# Side-chain swaps in a minibinder against Doc toxin

The binder covered a mostly helical surface of the bacterial toxin Doc (death on curing protein). This surface ran from an exposed strand, across a hydrophobic patch bordered by charged side chains, to a short proline-glycine loop.

Doc sequence: MSRPLVVRPEAESDSAEARDWYERQRPGLGGEFLTAVEDAFELIKASPEAYAVVYRDVRRVGLRRYPYIAYYRTTTDAVEVLAVLHASRDPRVWRSRA

Starting binder, 83 residues: MSAELFLKLLNIETIQRYVKNGEIKEAKKYLLRVVKRNSYSEEIKKFNKKIYEEVKDTDSKEFLEKYLKEYLEVVEEEVKKEQ

The predicted pose of the binder on its target:
């Protein structure tokens, strides 16, 4: 059973905004951040149920070397990334997407 | 959108910004990382190998822009097939 990994529009924006913020800190850092996003998505796709549920049906995985978390859920048809947000962000932001 | 498509498009945008900003070293570094990392289809794998061999020895903005355009075309064709 191989469900597609999809990214919600809000999580697309999260990722792009974080990339832009890191790029303003140092040239090339935005690209390094995106590599960490890709690594996290690969972990999710490989084992979508490996990470504990933290709210309703939402799970999370931390990005390597960055203080960001990818929040996702597993449905019958897909694995869906809801948010990619800084770990200190108000939890209500991603909870409101769940 | 699919995570695969999203990442491909975001990677292209990021490289295009490096080129637009005159950050050719960063554009090349990131393009080479992207083309080595990802093997989604045999068509993209062949294109990625071609890009690597043609880009590794150049710092020309014009050549990087050419290869970015060709890469975008390949990615867009993969999106069309996934529909």
């Amino acid at each position: 059973m191989s469900r597609p990994l999809v990214v919600r529009p809000e999580a697309e924006s999260d990722s792009a905004e974080a990339r832009d913020w890191y790029e303003r800190q140092r040239p090339g850092l935005g690209g390094e951040f995106l590599t960490a996003v890709e690594d996290a998505f690969e972990l999710i796709k490989a084992s979508p149920e490996a990470y504990a549920v933290v709210y309703r049906d939402v799970r999370r995985v931390g990005l390597r070397r960055y203080p960001y978390i990818a929040y996702y859920r597993t449905t019958t048809d897909a694995v869906e990334v809801l948010a990619v947000l800084h770990a200190s962000r108000d939890p209500r932001v991603w909870r409101s997407r769940a | 959108m699919s995570a695969e498509l999203f990442l491909k498009l975001l990677n292209i945008e990021t490289i295009q910004r490096y080129v637009k900003n005159g950050e050719i070293k960063e554009a090349k570094k990131y393009l080479l990382r992207v083309v080595k990392r990802n093997s989604y289809s045999e068509e993209i794998k062949k294109f990625n190998k071609k890009i690597y061999e043609e880009v590794k020895d150049t710092d020309s903005k014009e050549f990087l822009e050419k290869y970015l355009k060709e890469y975008l075309e390949v990615v867009e064709e993969e999106v069309k097939k996934e529909q």

All structures and binding outcomes here were computational estimates, and none was measured. Each variant was compared with the parent sequence, meaning the best design up to that point. Target residues are marked as Doc's, and all others belong to the binder.

## 1. Threonine 14 to aspartate, arginine 37 to threonine

These swaps were predicted to weaken binding greatly. In helix 1, Asp14 turned a hydrogen bond with Doc's Arg19 into a salt bridge. In a loop, however, Thr37 gave up arginine's salt bridges with Doc's Glu38, Asp39 and Glu42. Losing that charge match may have outweighed the gain, though neither swap was tested alone.

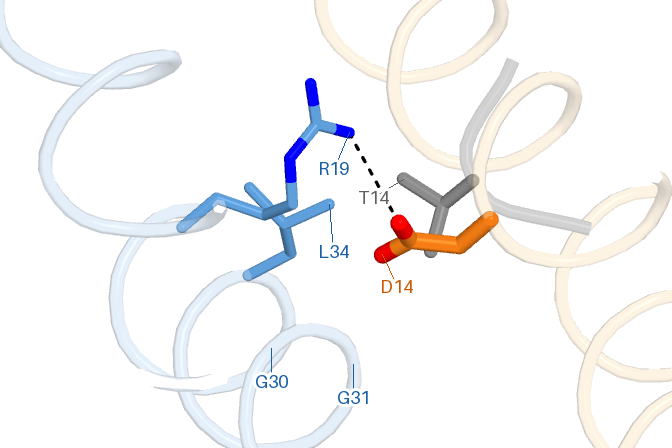
Threonine 14 to aspartate, with the old side chain gray, the new one orange, and Doc's Arg19, Gly30, Gly31 and Leu34 blue. These views use one predicted model apiece and draw its polar contacts as dashes; the text follows the consensus of the predictions, so the two can differ.

## 2. Arginine 33 to tyrosine, arginine 37 to tryptophan

This variant scored far below the parent sequence and could not be placed reliably on Doc. Arg33, in helix 2, had only grazed the target, whereas Arg37 had engaged three acidic residues. Neutral rings probably suited this negatively charged stretch poorly.

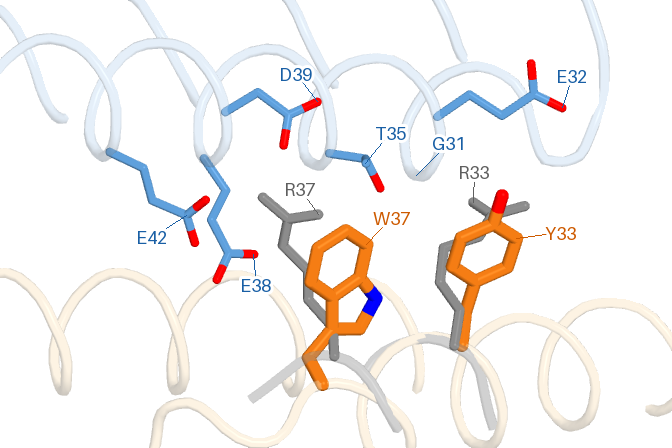
Arginine 33 to tyrosine and arginine 37 to tryptophan, overlaid on the parent's pose near Doc's Glu32, Thr35, Glu38, Asp39 and Glu42.

## 3. Leucine 7 to methionine, tyrosine 30 to phenylalanine

The pair was predicted to strengthen binding, and both swaps were carried forward. Leu7, in helix 1, had rested against Doc's Glu38 and Phe41; the longer, flexible methionine also reached Doc's Leu34 and Val37. In helix 2, Phe30 kept contact with Doc's Gly31 and added Doc's Leu34. Fuller hydrophobic coverage, from either swap or both, was a plausible reason.

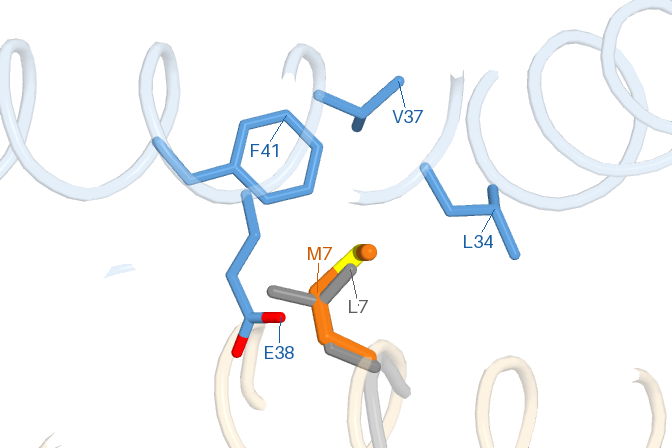
Leucine 7 to methionine, with Doc's Leu34, Val37, Glu38 and Phe41.

## 4. Methionine 7 to leucine, threonine 14 to alanine

Together these were predicted to destabilize the complex severely. Both positions lost contact with Doc's Leu34, and alanine lacked the hydroxyl that had hydrogen-bonded to Doc's Arg19. The shorter side chains probably left helix 1 less snugly seated.

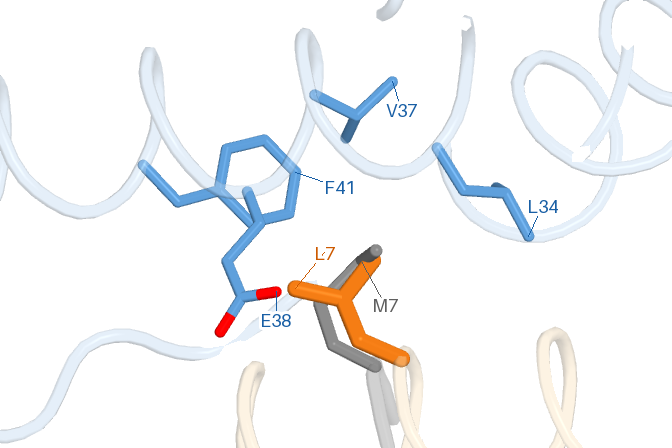
Methionine 7 to leucine, with Doc's Leu34, Val37, Glu38 and Phe41.

## 5. Tyrosine 40 to glutamate

This swap was predicted to boost binding greatly and entered the parent sequence. Tyr40, in a loop, had made no lasting contact, whereas Glu40 formed a salt bridge with Doc's Lys45. The new charge pair likely explained the gain, which came despite Met1 losing contact with Doc's Glu12 and Phe6 with Doc's Phe41.

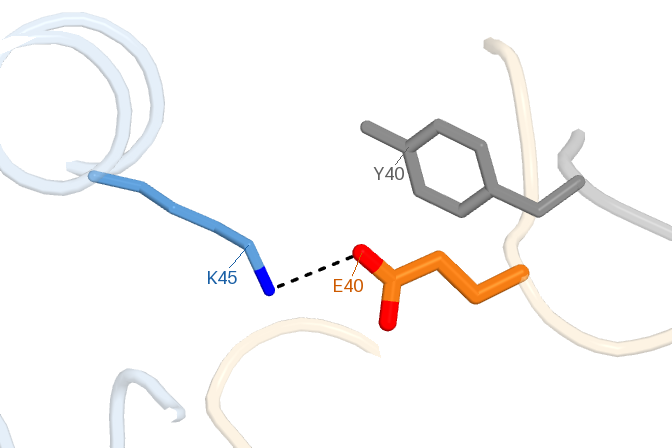
Tyrosine 40 to glutamate, with Doc's Lys45.

## 6. Glutamate 13 to glutamine, tyrosine 18 to aspartate

The variant scored level with the parent sequence, which was retained. In helix 1, Gln13 lost the salt bridge with Doc's Arg19. Asp18 gave up tyrosine's packing and hydrogen bonds around Doc's Glu23, Gly28 and Gly31, and put a negative charge near that glutamate. The contacts did not explain why this was tolerated.

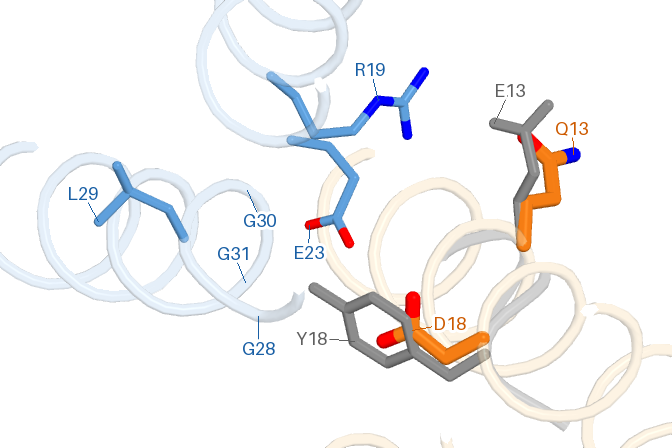
Glutamate 13 to glutamine and tyrosine 18 to aspartate, with Doc's Arg19, Glu23, Gly28 and Gly31.

## 7. Alanine 3 to leucine, glutamate 26 to tyrosine

These changes were predicted to diminish binding. Leu3 kept the backbone hydrogen bond with Doc's Leu5 and reached Doc's Val7, while Tyr26, in helix 2, added contact with Doc's Pro27. Met7, though, lost Doc's Leu34. Extra bulk at either site may have shifted the fit.

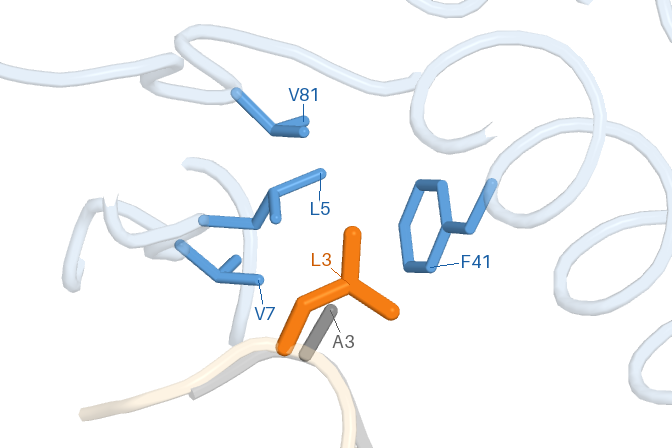
Alanine 3 to leucine, with Doc's Leu5, Val7, Phe41 and Val81.

## 8. Glutamate 26 to isoleucine, phenylalanine 63 to valine

This variant scored above the parent sequence and replaced it. Glu26 had touched only Doc's Gly28, but Ile26 also lay against Doc's Pro27, whose ring offered a nonpolar partner. Position 63, in helix 4, made no persistent target contact before or after. Ile26 was thus the likelier contributor, although an effect of Val63 on the fold remained possible.

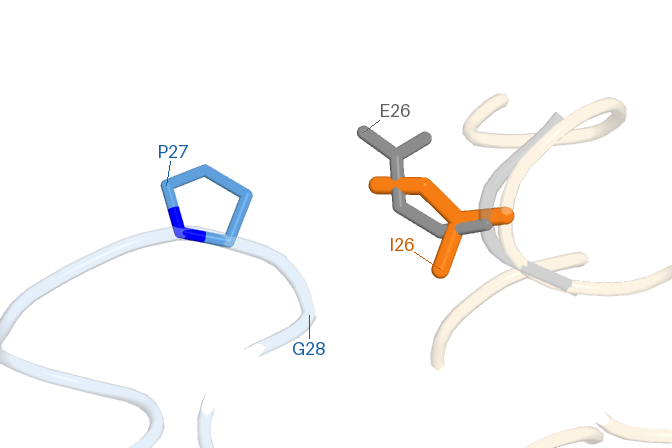
Glutamate 26 to isoleucine, with Doc's Pro27 and Gly28.

## 9. Methionine 1 to tryptophan, phenylalanine 6 to histidine

The combination was predicted to be very harmful. Trp1 preserved the terminal residue's backbone hydrogen bond with Doc's Val7. Phe6, in helix 1, had covered Doc's Val7, Glu12 and Ser15, of which His6 reached only Glu12. The contacts could not settle whether lost packing, the polar ring or the bulky terminus was responsible.

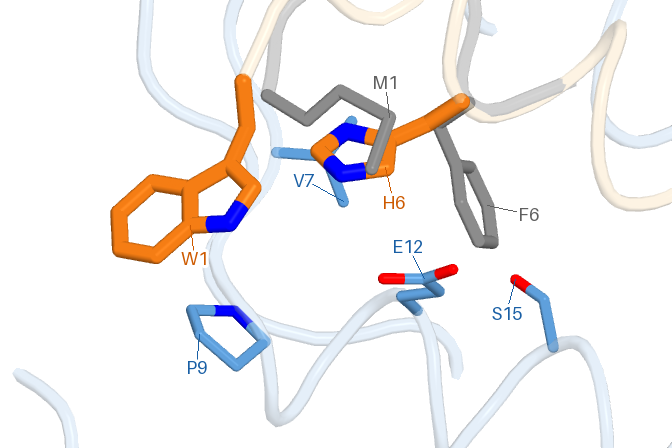
Methionine 1 to tryptophan and phenylalanine 6 to histidine, with Doc's Val7, Pro9, Glu12 and Ser15.

## 10. Leucine 10 to aspartate

This single swap was predicted to weaken binding drastically, and no dependable bound arrangement emerged. Leu10, midway along helix 1, had nestled against Doc's Ser15, Ala16 and Leu34. Burying a carboxylate there would probably have stripped away its water while sacrificing hydrophobic packing.

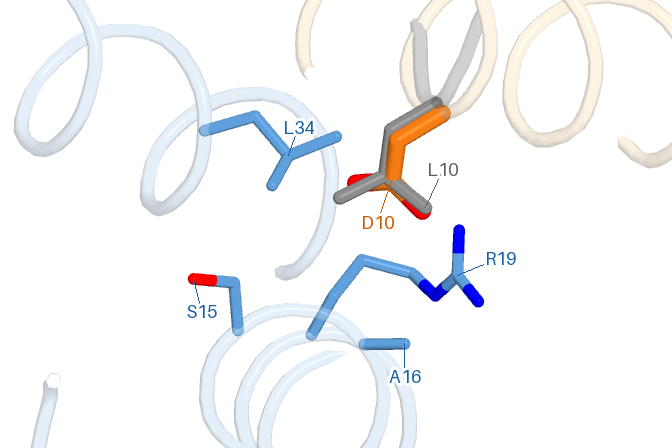
Leucine 10 to aspartate, overlaid on the parent's pose near Doc's Ser15, Ala16, Arg19 and Leu34.

## 11. Glutamate 13 to glutamine, isoleucine 26 to leucine

These swaps were predicted to be harmless but offered no gain and were not kept. Gln13 replaced the salt bridge to Doc's Arg19 with a hydrogen bond, and Leu26 covered Doc's Pro27 and Gly28 as isoleucine had. Similar side chains apparently did similar work.

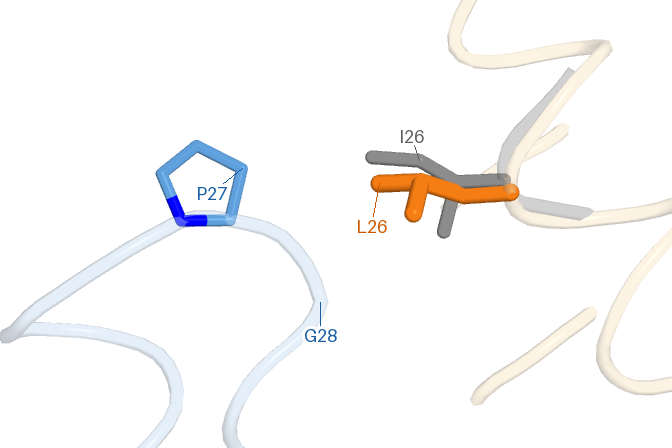
Isoleucine 26 to leucine, with Doc's Pro27 and Gly28.

## 12. Alanine 3 to threonine, phenylalanine 6 to glycine

The result scored far below the parent sequence. Thr3 lost alanine's packing and its backbone hydrogen bond with Doc's Leu5, Gly6 merely brushed Doc's Glu12, and Met1 lost its backbone bond with Doc's Val7. Threonine and glycine are both poor helix formers, so they may have loosened the start of helix 1 from Doc's strand.

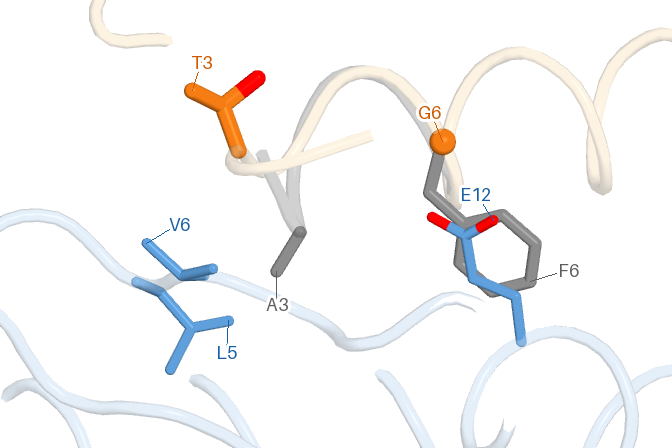
Alanine 3 to threonine and phenylalanine 6 to glycine, with the parent overlaid on the new pose near Doc's Leu5, Val6 and Glu12.

## 13. Phenylalanine 6 to asparagine, arginine 17 to lysine

Predicted binding was essentially unchanged, and the parent sequence stayed. Asn6 kept only the contact with Doc's Glu12, suggesting that a ring was not essential here. In helix 1, Lys17 lost the salt bridge with Doc's Asp20 but also escaped the like charge of Doc's Arg19, changes that may have offset each other.

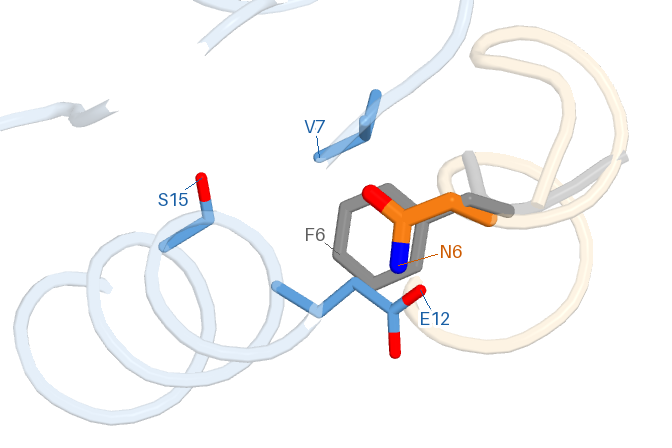
Phenylalanine 6 to asparagine, with Doc's Val7, Glu12 and Ser15.

## 14. Threonine 14 to tryptophan, arginine 17 to aspartate

This pair was predicted to destabilize the complex. Trp14 spread over Doc's Arg19, Glu23 and nearby glycines, hydrogen-bonding to the glutamate instead of the arginine. Asp17 lost the bridge to Doc's Asp20, while Tyr18 stopped packing against Doc's Gly28 and Ile26 against Doc's Pro27. The large ring may have displaced its neighbours.

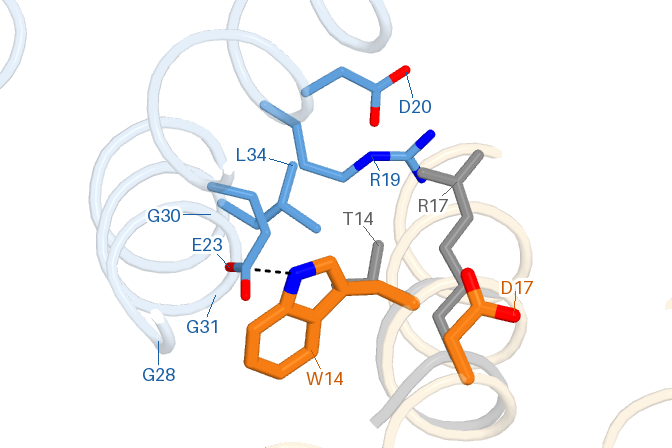
Threonine 14 to tryptophan and arginine 17 to aspartate, with Doc's Arg19, Asp20, Glu23, Gly28, Gly30 and Gly31.

## 15. Asparagine 11 to lysine, isoleucine 26 to leucine

The variant scored on a par with the parent sequence and was set aside. In helix 1, Lys11 converted a hydrogen bond with Doc's Glu38 into a salt bridge, while Leu26 preserved the loop contacts. With Arg37 already paired to that glutamate, another positive charge perhaps added little.

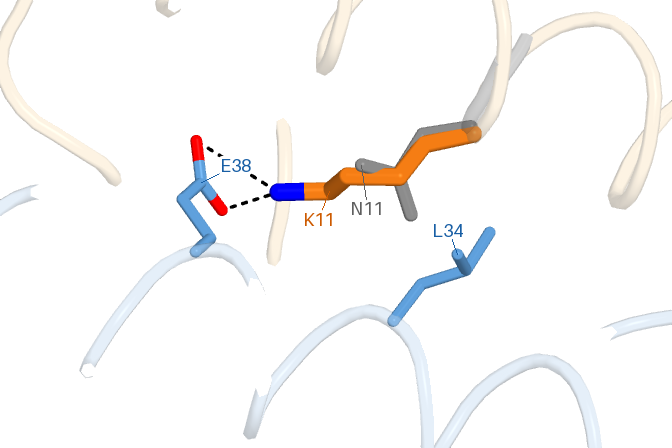
Asparagine 11 to lysine, with Doc's Leu34 and Glu38.

## 16. Serine 2 to tryptophan, arginine 33 to leucine

These swaps were predicted to diminish binding sharply. Position 2 only skimmed Doc's strand with either side chain. In this parent, Arg33 had formed a salt bridge with Doc's Glu32 and a hydrogen bond with Doc's Thr35. Leucine could make neither, and Lys29 also lost its bridge to Doc's Glu32. These polar losses were the likelier cause, though Trp2 could have contributed.

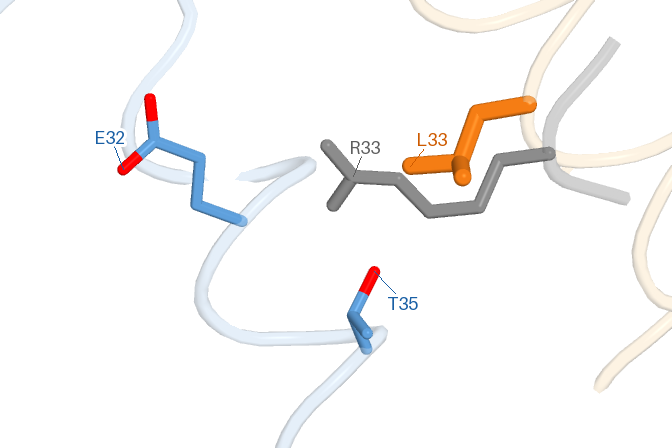
Arginine 33 to leucine, with Doc's Glu32 and Thr35.

## What Doc wanted from a binder

Variant 8 was the best design and scored far above the start. It carried leucine 7 to methionine, glutamate 26 to isoleucine, tyrosine 30 to phenylalanine, tyrosine 40 to glutamate and phenylalanine 63 to valine.

Final binder: MSAELFMKLLNIETIQRYVKNGEIKIAKKFLLRVVKRNSESEEIKKFNKKIYEEVKDTDSKEVLEKYLKEYLEVVEEEVKKEQ

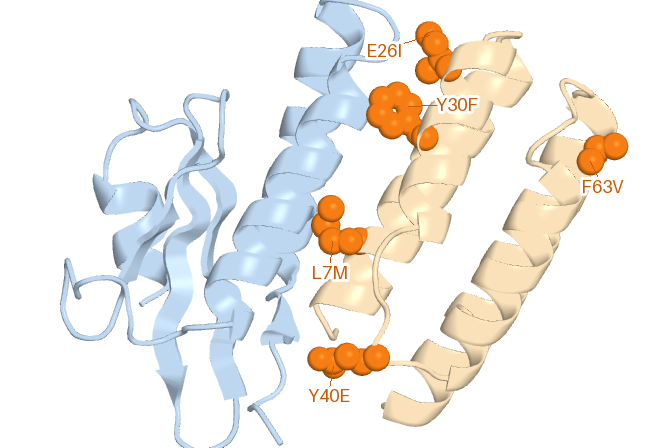
The final complex, with Doc pale blue, the binder pale orange and side chains that differ from the start as orange spheres.

The predictions favored a hydrophobic centre, with Met7 and Leu10 around Doc's Leu34, and a small Ala3 where the backbone paired with Doc's strand. They also favored nonpolar residues near Doc's loop: isoleucine or leucine at position 26, alongside Phe30. Around these, the preferred design matched Doc's polar groups, with Glu40 facing Doc's Lys45, Arg33 and Arg37 along the acidic helix, and a compact Thr14 hydrogen-bonding to Doc's Arg19. Positions 11, 13 and 18 appeared more tolerant.

The predictions argued against an acidic residue at position 10, removing the arginines at 33 and 37, disturbing the strand pairing, or adding bulk at 3 or 14 merely to gain contacts. Only positions 10 and 40 were changed alone, so the other preferences remained inferences from paired swaps.